Side-chain changes in a helical minibinder against a bacterial thioesterase

The site on this bacterial thioesterase posed a problem of mixed chemistry: a binder had to cover aliphatic and aromatic side chains on a helix and neighbouring strands while also accommodating a polar loop bearing acidic and histidine residues. The structures and binding effects described here were all computed, and none was measured.

Target sequence: MFETYRGIVYPQQEDHMGHMNVAWYTSKFDEATWHMLAHIGITPAYIRESNKGMAALEITYKYLAEVSAGDLLVVRSEIKEVRDKTILFKHTMFEAINDTPVATMQAVGMHMDREIRKSCPFPPHVKERCETLLLEPTA

Starting binder, 89 residues: MDDIEEFKAMFLKQKLQALDFMRQVLEARAKKKGKAGEKVIDDVLAELEEEVKEIAGELDEISYDEARRRVFNKMVAAQNRIDEAVAKL

Here is the predicted structure of the unmutated complex.
Amino acid sequence: MFETYRGIVYPQQEDHMGHMNVAWYTSKFDEATWHMLAHIGITPAYIRESNKGMAALEITYKYLAEVSAGDLLVVRSEIKEVRDKTILFKHTMFEAINDTPVATMQAVGMHMDREIRKSCPFPPHVKERCETLLLEPTA
Amino acid sequence: MDDIEEFKAMFLKQKLQALDFMRQVLEARAKKKGKAGEKVIDDVLAELEEEVKEIAGELDEISYDEARRRVFNKMVAAQNRIDEAVAKL
């Protein structure tokens, strides 16, 4: 797993019960996805220059624990599978001090030509990086 | 994506999965309120689902970023409604 987000829960992100609102769990996972995509070579520059990006096909979330304002968060991500046009990936959000998992997101992401709105193969450098990450031992 | 209708369907599917996550959290928080808590959650999330379908249907008229912002705001409002109603049980 590699780090894709680090932050804190702000007071305005809490609900009336003093816990982080569900929408903010998904927002922080979205930030982690952007950092993961950059890590495999799908950077904002890549998207602008090629007009190719990623779309989520399937997402599964799991809730494990609540968090509150002042809690420190880290998201760690892993590539679980790579195909010609898709990746399977997972984010795990942790409370950062105790390394306690608080939520997970697993998703299938599809590489897309945004001009014609069709799936397309990953460029070799992205696929090779994903394959390298798949060969690394998991902790 | 072959056309705009596939794009709308994919957006909707993604957001309905986020609503499923929202249900998981809210049911865990309302566990001791039993069936009454479950009904509040079911009723509000059914309304939210219809609102999300409407937003997804507008993707040929509004930007993806605007649609995401509207869904985010609807989720926050729905959770606040649920929290207030469950607290009164």

The binder met the target through helices 1 and 3. Each round altered the parent sequence, meaning the best binder up to that point, and was compared with it.

Round 1 made the change L26M in helix 1, where Leu26 had no steady target contact. The L26M form was predicted to grip the target more tightly and became the parent sequence. Met26 made no steady contact either, so any benefit was presumably indirect. Elsewhere, binder Asn80 gained hydrogen bonding to target His16, while binder Glu84 lost its packing there.

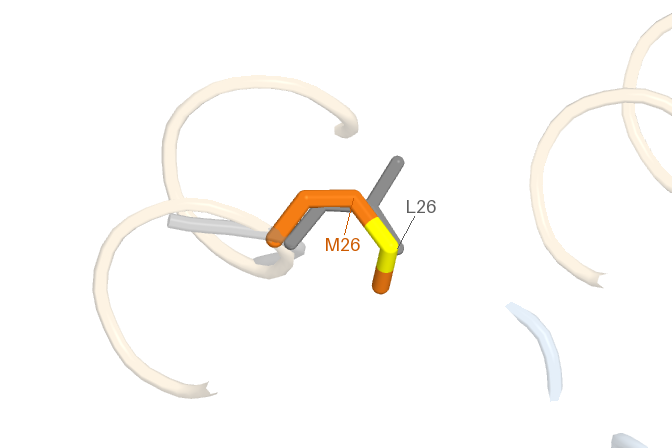
L26M, with no target residue near enough to draw; close-ups show old side chains in gray, new ones in orange and target residues in blue. These views use one predicted model apiece and draw its polar contacts as dashes; the text counts only contacts that most of the models share.

Round 2 tested F21T+M75R. Phe21 in helix 1 had rested against target Val22, Tyr25, Thr26, Tyr61, Lys62 and Tyr63, and Met75 in helix 3 against Ala23. This binder was predicted to bind far more weakly. No reliable bound arrangement emerged. Removing a ring from a largely hydrophobic patch and placing a charge beside an alanine could each have been responsible.

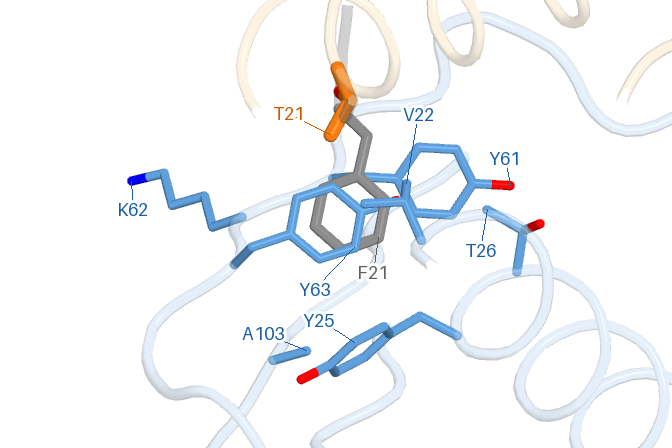
F21T beside target Val22, Tyr25, Thr26, Tyr61, Lys62 and Tyr63.

Round 3 combined A18N+N80D. Ala18 in helix 1 had grazed target Val22, Thr26 and Tyr61, while Asn80 in helix 3 had hydrogen-bonded to His16. The pair was predicted to strongly disfavor complex formation. Asn18 packed on target Thr26 and hydrogen-bonded to Tyr61, while Asp80 kept only packing on His16. Crowding at position 18 was one possible cause, but the changes were not separated.

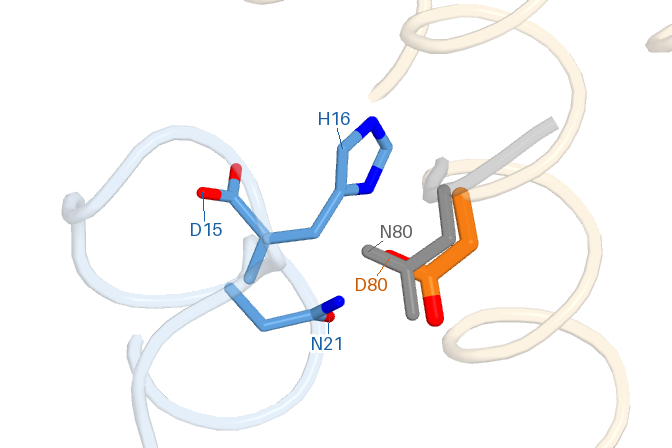
N80D near target Asp15, His16 and Asn21.

Round 4 introduced V25Y in helix 1, where Val25 had packed on target Val22 and Tyr63. Predicted affinity fell far below that of the parent sequence. Tyr25 kept that packing and hydrogen-bonded to the target's Met20 backbone, but binder Gln79 lost its packing on Val22 and Asn80 its hydrogen bonding to His16. The bulky ring probably disturbed the seating of helix 3.

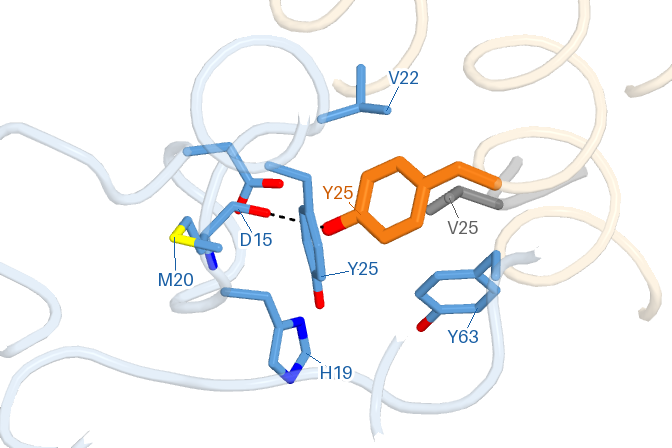
V25Y among target Met20, Val22 and Tyr63.

Round 5 brought together F7I+Q79N+N80Q. Phe7 in helix 1 had lacked steady target contact. In helix 3, Gln79 had hydrogen-bonded to target Asp15, Asn21 and the Val22 backbone, and Asn80 to His16. With these changes the target was expected to be bound far better, and all three were carried forward. Asn79 kept the bonds to Asp15 and Val22, Gln80 packed on Asp15 and His16 while bonding to the latter's backbone, and Ile7 made no steady contact. Binder Phe72 also reached target Ser27. The exchanged amide lengths may have fitted the loop better, although no single change could be credited.

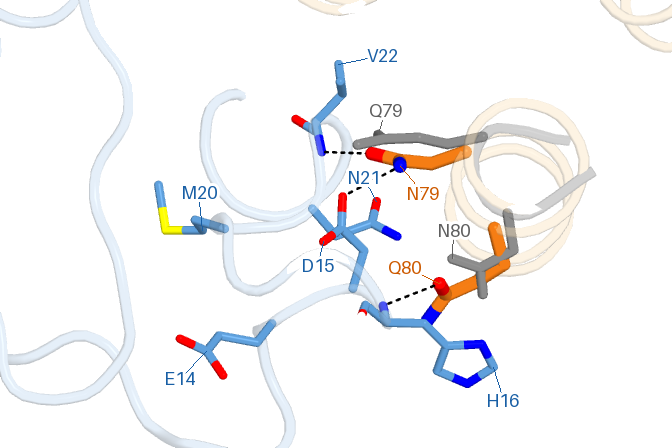
Q79N+N80Q beside target Asp15, His16, Asn21 and Val22.

Round 6 made D2N in the binder's N-terminal loop, where Asp2 had no steady partner on the target. The D2N form gripped about as tightly in the model, and the parent sequence stayed. Asn2 was likewise uninvolved, and binder Gln80 lost its bond to the target's His16 backbone at no evident cost.

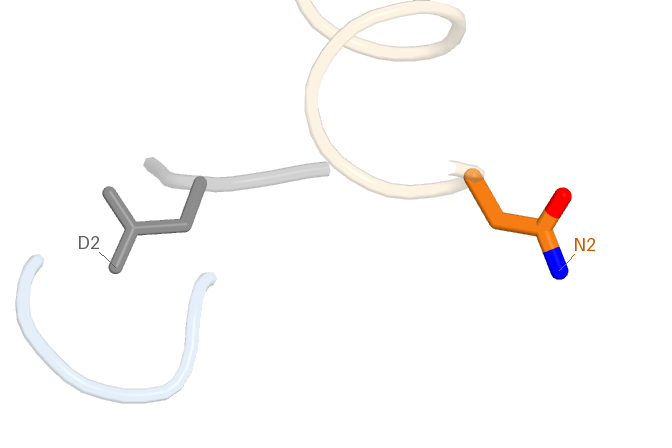
D2N, with the old binder laid onto the new pose and no target residue within drawing range.

Round 7 examined R29Q in helix 1. Arg29 had formed salt bridges with target Asp15 and Glu66, packed on His19 and hydrogen-bonded to the Met20 backbone. The variant was computed to bind more weakly. Gln29 offered only hydrogen bonding to His19, suggesting that a long, positive side chain suited this acidic part of the target better than a neutral amide.

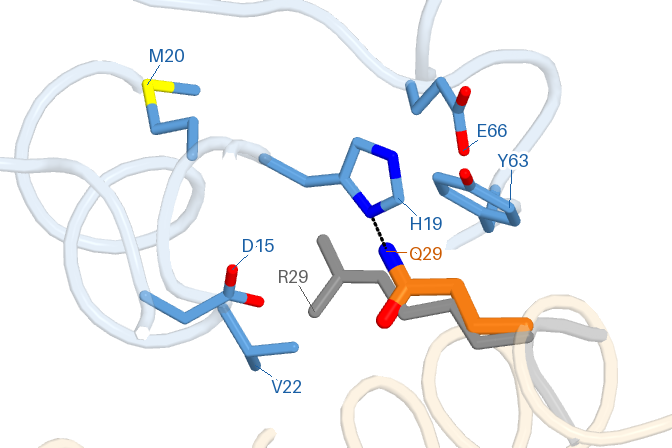
R29Q near target Asp15, His19, Met20 and Glu66.

Round 8 paired D2S+I41V, in the N-terminal loop and helix 2, where neither residue had steadily touched the target. The changes were predicted to leave complex formation essentially unaffected and were not kept. Ser2 and Val41 also stayed out of the interface, which probably explained the tolerance.

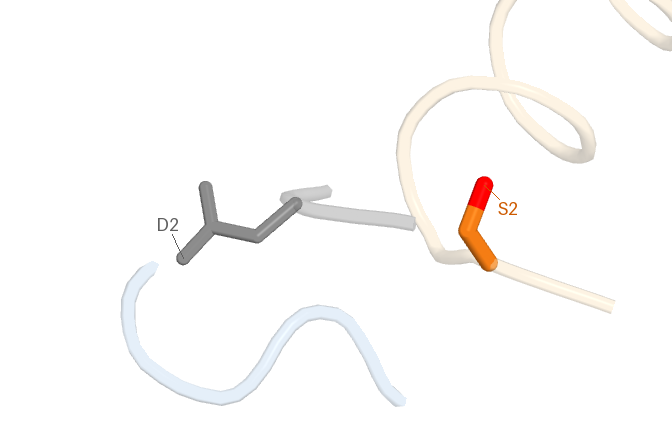
D2S, with the old binder superposed on the new pose and no target residue close enough to show.

Round 9 tried A18I+F72Q. Ala18 had lightly brushed target Tyr61, and Phe72 in helix 3 had lain across Ala23, Trp24 and Ser27. Modelled affinity was greatly diminished. Ile18 packed on target Thr26 and Tyr61, whereas Gln72 retained only Ala23. Lost aromatic packing was a plausible cause, as was crowding at position 18, which had also been enlarged in round 3.

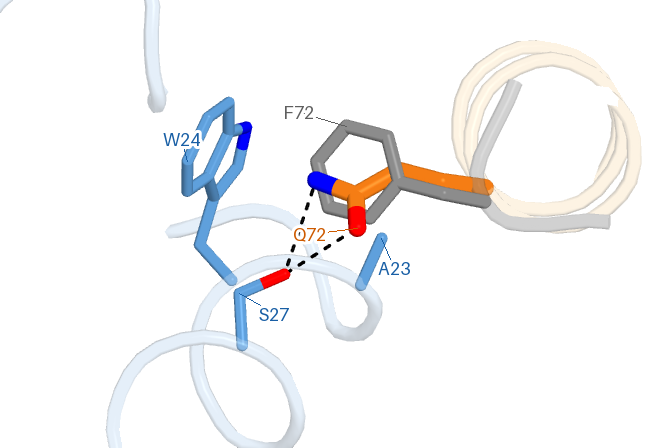
F72Q facing target Ala23, Trp24 and Ser27.

Round 10 applied A28F+Q80G+D83W. Ala28 in helix 1 had packed on target Tyr63 and Gln80 on Asp15 and His16, while Asp83 in helix 3 had touched Met17 close to the like charge of Asp15. The target was expected to be bound worse. Phe28 stayed on Tyr63, Trp83 hydrogen-bonded to Asp15 and packed on Met17, and Gly80 scarcely reached His16. Glycine may have destabilized the helix, or the new rings may have been too bulky.

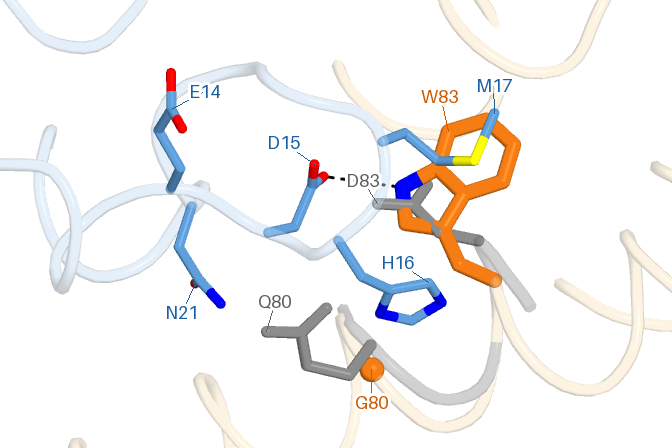
Q80G+D83W beside target Asp15, His16 and Met17.

Round 11 made R68H in helix 3, where Arg68 had formed a salt bridge with target Asp30. The R68H form was predicted to hold the target about as tightly and was not adopted. His68 hydrogen-bonded to Asp30, so a polar partner apparently sufficed there without a full positive charge.

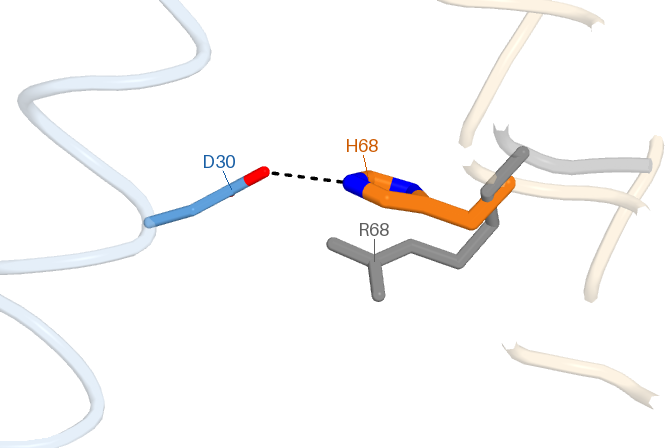
R68H opposite target Asp30.

Round 12 evaluated A28E, at the helix 1 position that packed on target Tyr63. Computed binding roughly matched that of the parent sequence, which was retained. Glu28 still packed on Tyr63, perhaps through its methylene groups, leaving the charge exposed to solvent.

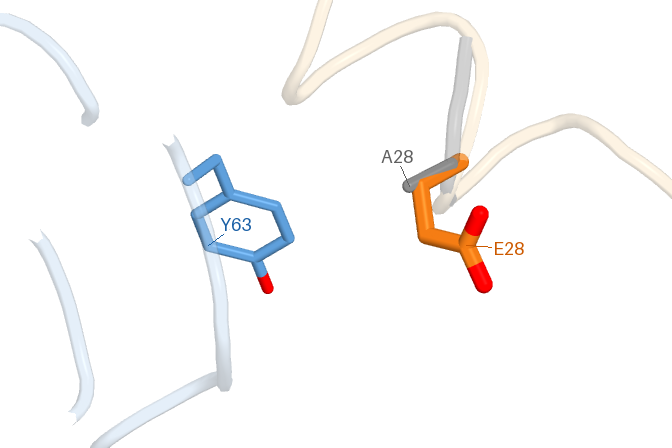
A28E next to target Tyr63.

Round 13 combined Q14A+D83N. Gln14 in helix 1 had packed on target Ala56, and Asp83 had sat against Met17 near the acidic Asp15. The pair was predicted to favor complex formation, and both changes entered the parent sequence. Ala14 only skimmed target Ile59, while Asn83 kept Met17 and hydrogen-bonded to Asp15. Relief of charge repulsion was a likely explanation, though Q14A may have contributed.

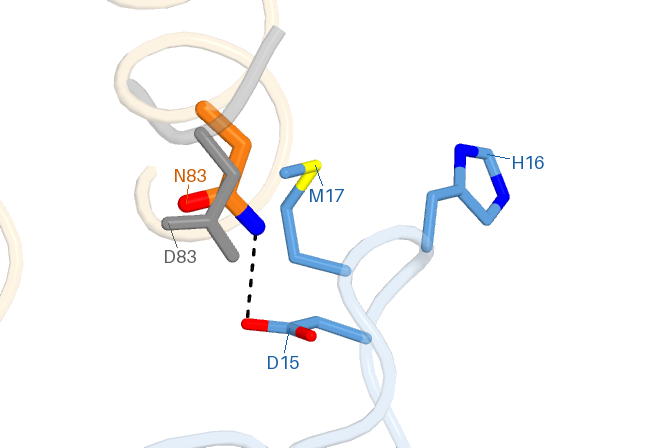
D83N near target Asp15, His16 and Met17.

Round 14 tested N83A, removing the amide that had bonded to target Asp15 and touched Met17. Predicted affinity was about unchanged, and Asn83 was kept. Ala83 packed on Asp15, His16 and Met17, and binder Arg29 and Val86 also reached Met17. Avoiding a negative charge here thus seemed to matter more than the hydrogen bond, although the new packing may have compensated.

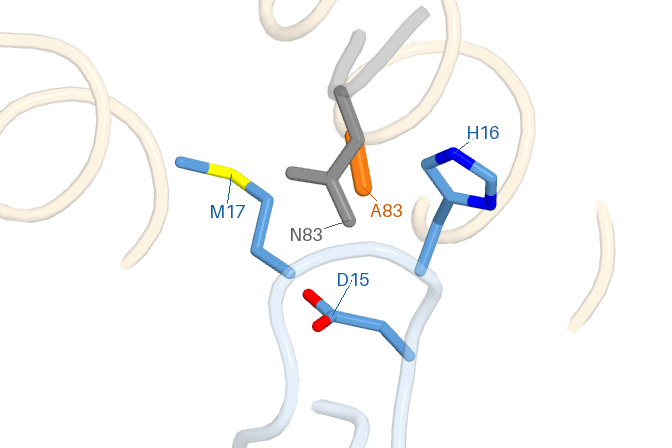
N83A near target Asp15, His16 and Met17.

Round 15 introduced Q17V+R29Y+Q80L. Gln17 in helix 1 had packed on target Glu58 and Ile59 and hydrogen-bonded to the Ile59 backbone, Arg29 had paired with Asp15, and Gln80 had hydrogen-bonded to His16. The target was expected to be bound far worse. Val17 packed on Ile59 and Tyr61, Tyr29 on His19, Tyr63 and Glu66, and Leu80 on Asp15. Tyr29 still bonded to the target's Met20 backbone, but the other polar links were gone, as was the salt bridge from binder Lys13 to target Glu58. Packing probably could not replace them, though individual costs were unresolved.

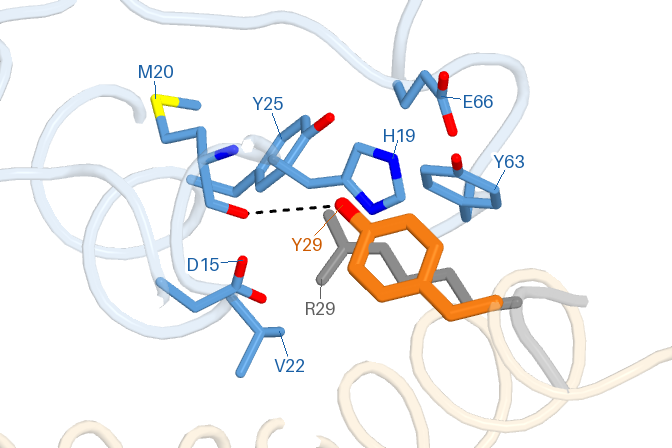
R29Y among target Asp15, His19, Met20, Tyr63 and Glu66.

Round 16 made F72Y, adding a hydroxyl to the ring that had covered target Ala23, Trp24 and Ser27. The F72Y form was predicted to grip far less tightly. Tyr72 lost Trp24 and only grazed Ala23 and Ser27. The hydroxyl probably kept the ring from seating, in keeping with the poor outcome when polar Gln72 was present in round 9.

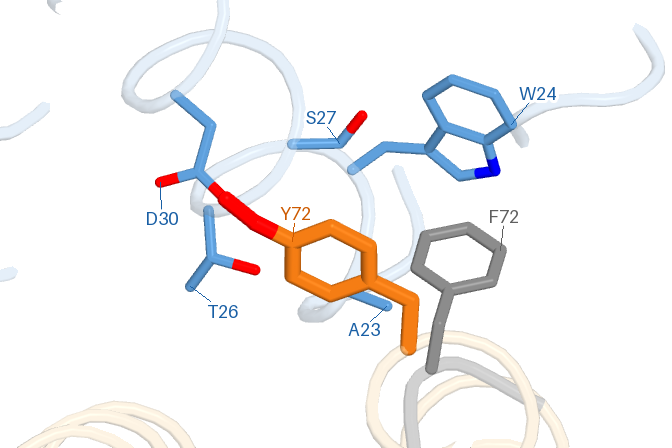
F72Y facing target Ala23, Trp24 and Ser27.

Round 17 examined I4V+E84R. Ile4 in helix 1 had made marginal contact with target Arg117, as had Glu84 in helix 3 with His16. This binder was computed to bind about as strongly and was not carried forward. Both contacts remained faint, suggesting that these positions were too peripheral for even a charge reversal to matter.

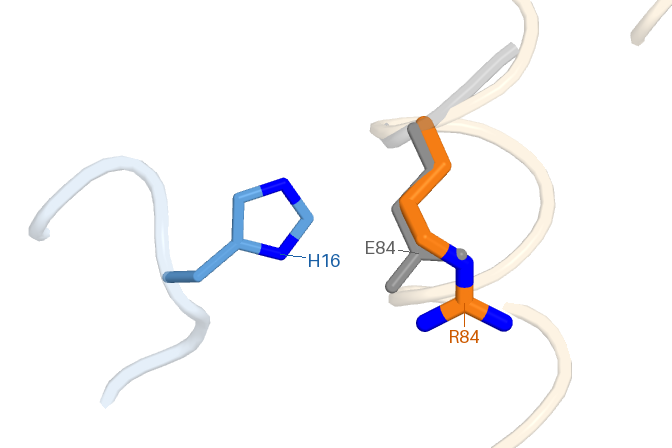
E84R near target His16.

Round 18 tested Q80D. Gln80 had packed on target Asp15 and His16 and hydrogen-bonded to the latter. The change was predicted to have little effect on complex formation, and Gln80 stayed. Asp80 only brushed Asp15, His16 and Asn21, so the hydrogen bonding appeared dispensable. This pointed toward A18N as the liability in round 3, although the parent sequence had differed.

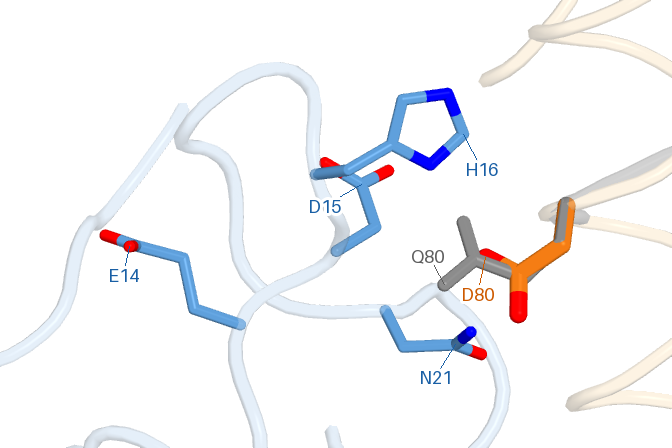
Q80D beside target Asp15, His16 and Asn21.

The best design overall came from round 13 and carried F7I+Q14A+L26M+Q79N+N80Q+D83N. It was predicted to bind far better than the starting binder, with a confidently modelled interface.

Final sequence: MDDIEEIKAMFLKAKLQALDFMRQVMEARAKKKGKAGEKVIDDVLAELEEEVKEIAGELDEISYDEARRRVFNKMVAANQRINEAVAKL

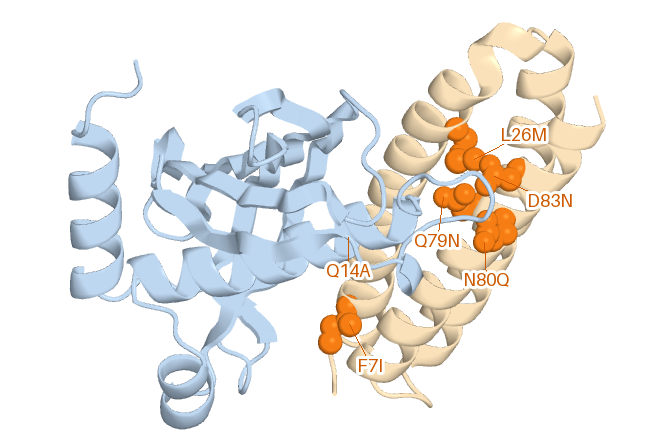
The final complex, with the target in pale blue, the binder in pale orange and side chains differing from the start as orange spheres.

The predictions favored a closely fitted hydrophobic center: binder Phe72 against target Ala23, Trp24 and Ser27, a compact Val25 against Val22 and Tyr63 and, on evidence from combined changes only, Phe21 in the tyrosine-rich patch, Met75 on Ala23 and a small Ala18. Around it they favored Arg29 and a small neutral residue at binder position 83 facing target Asp15, with Asn79 along the same loop and Gln17 on the Ile59 backbone, though these last two were never changed alone. Binder positions 2, 28, 68, 80 and 84 tolerated at least some substitution. The features to avoid were tyrosine at binder position 25 or 72, loss of the charge at 29 and, more tentatively, bulk at 18 or an acid at 83.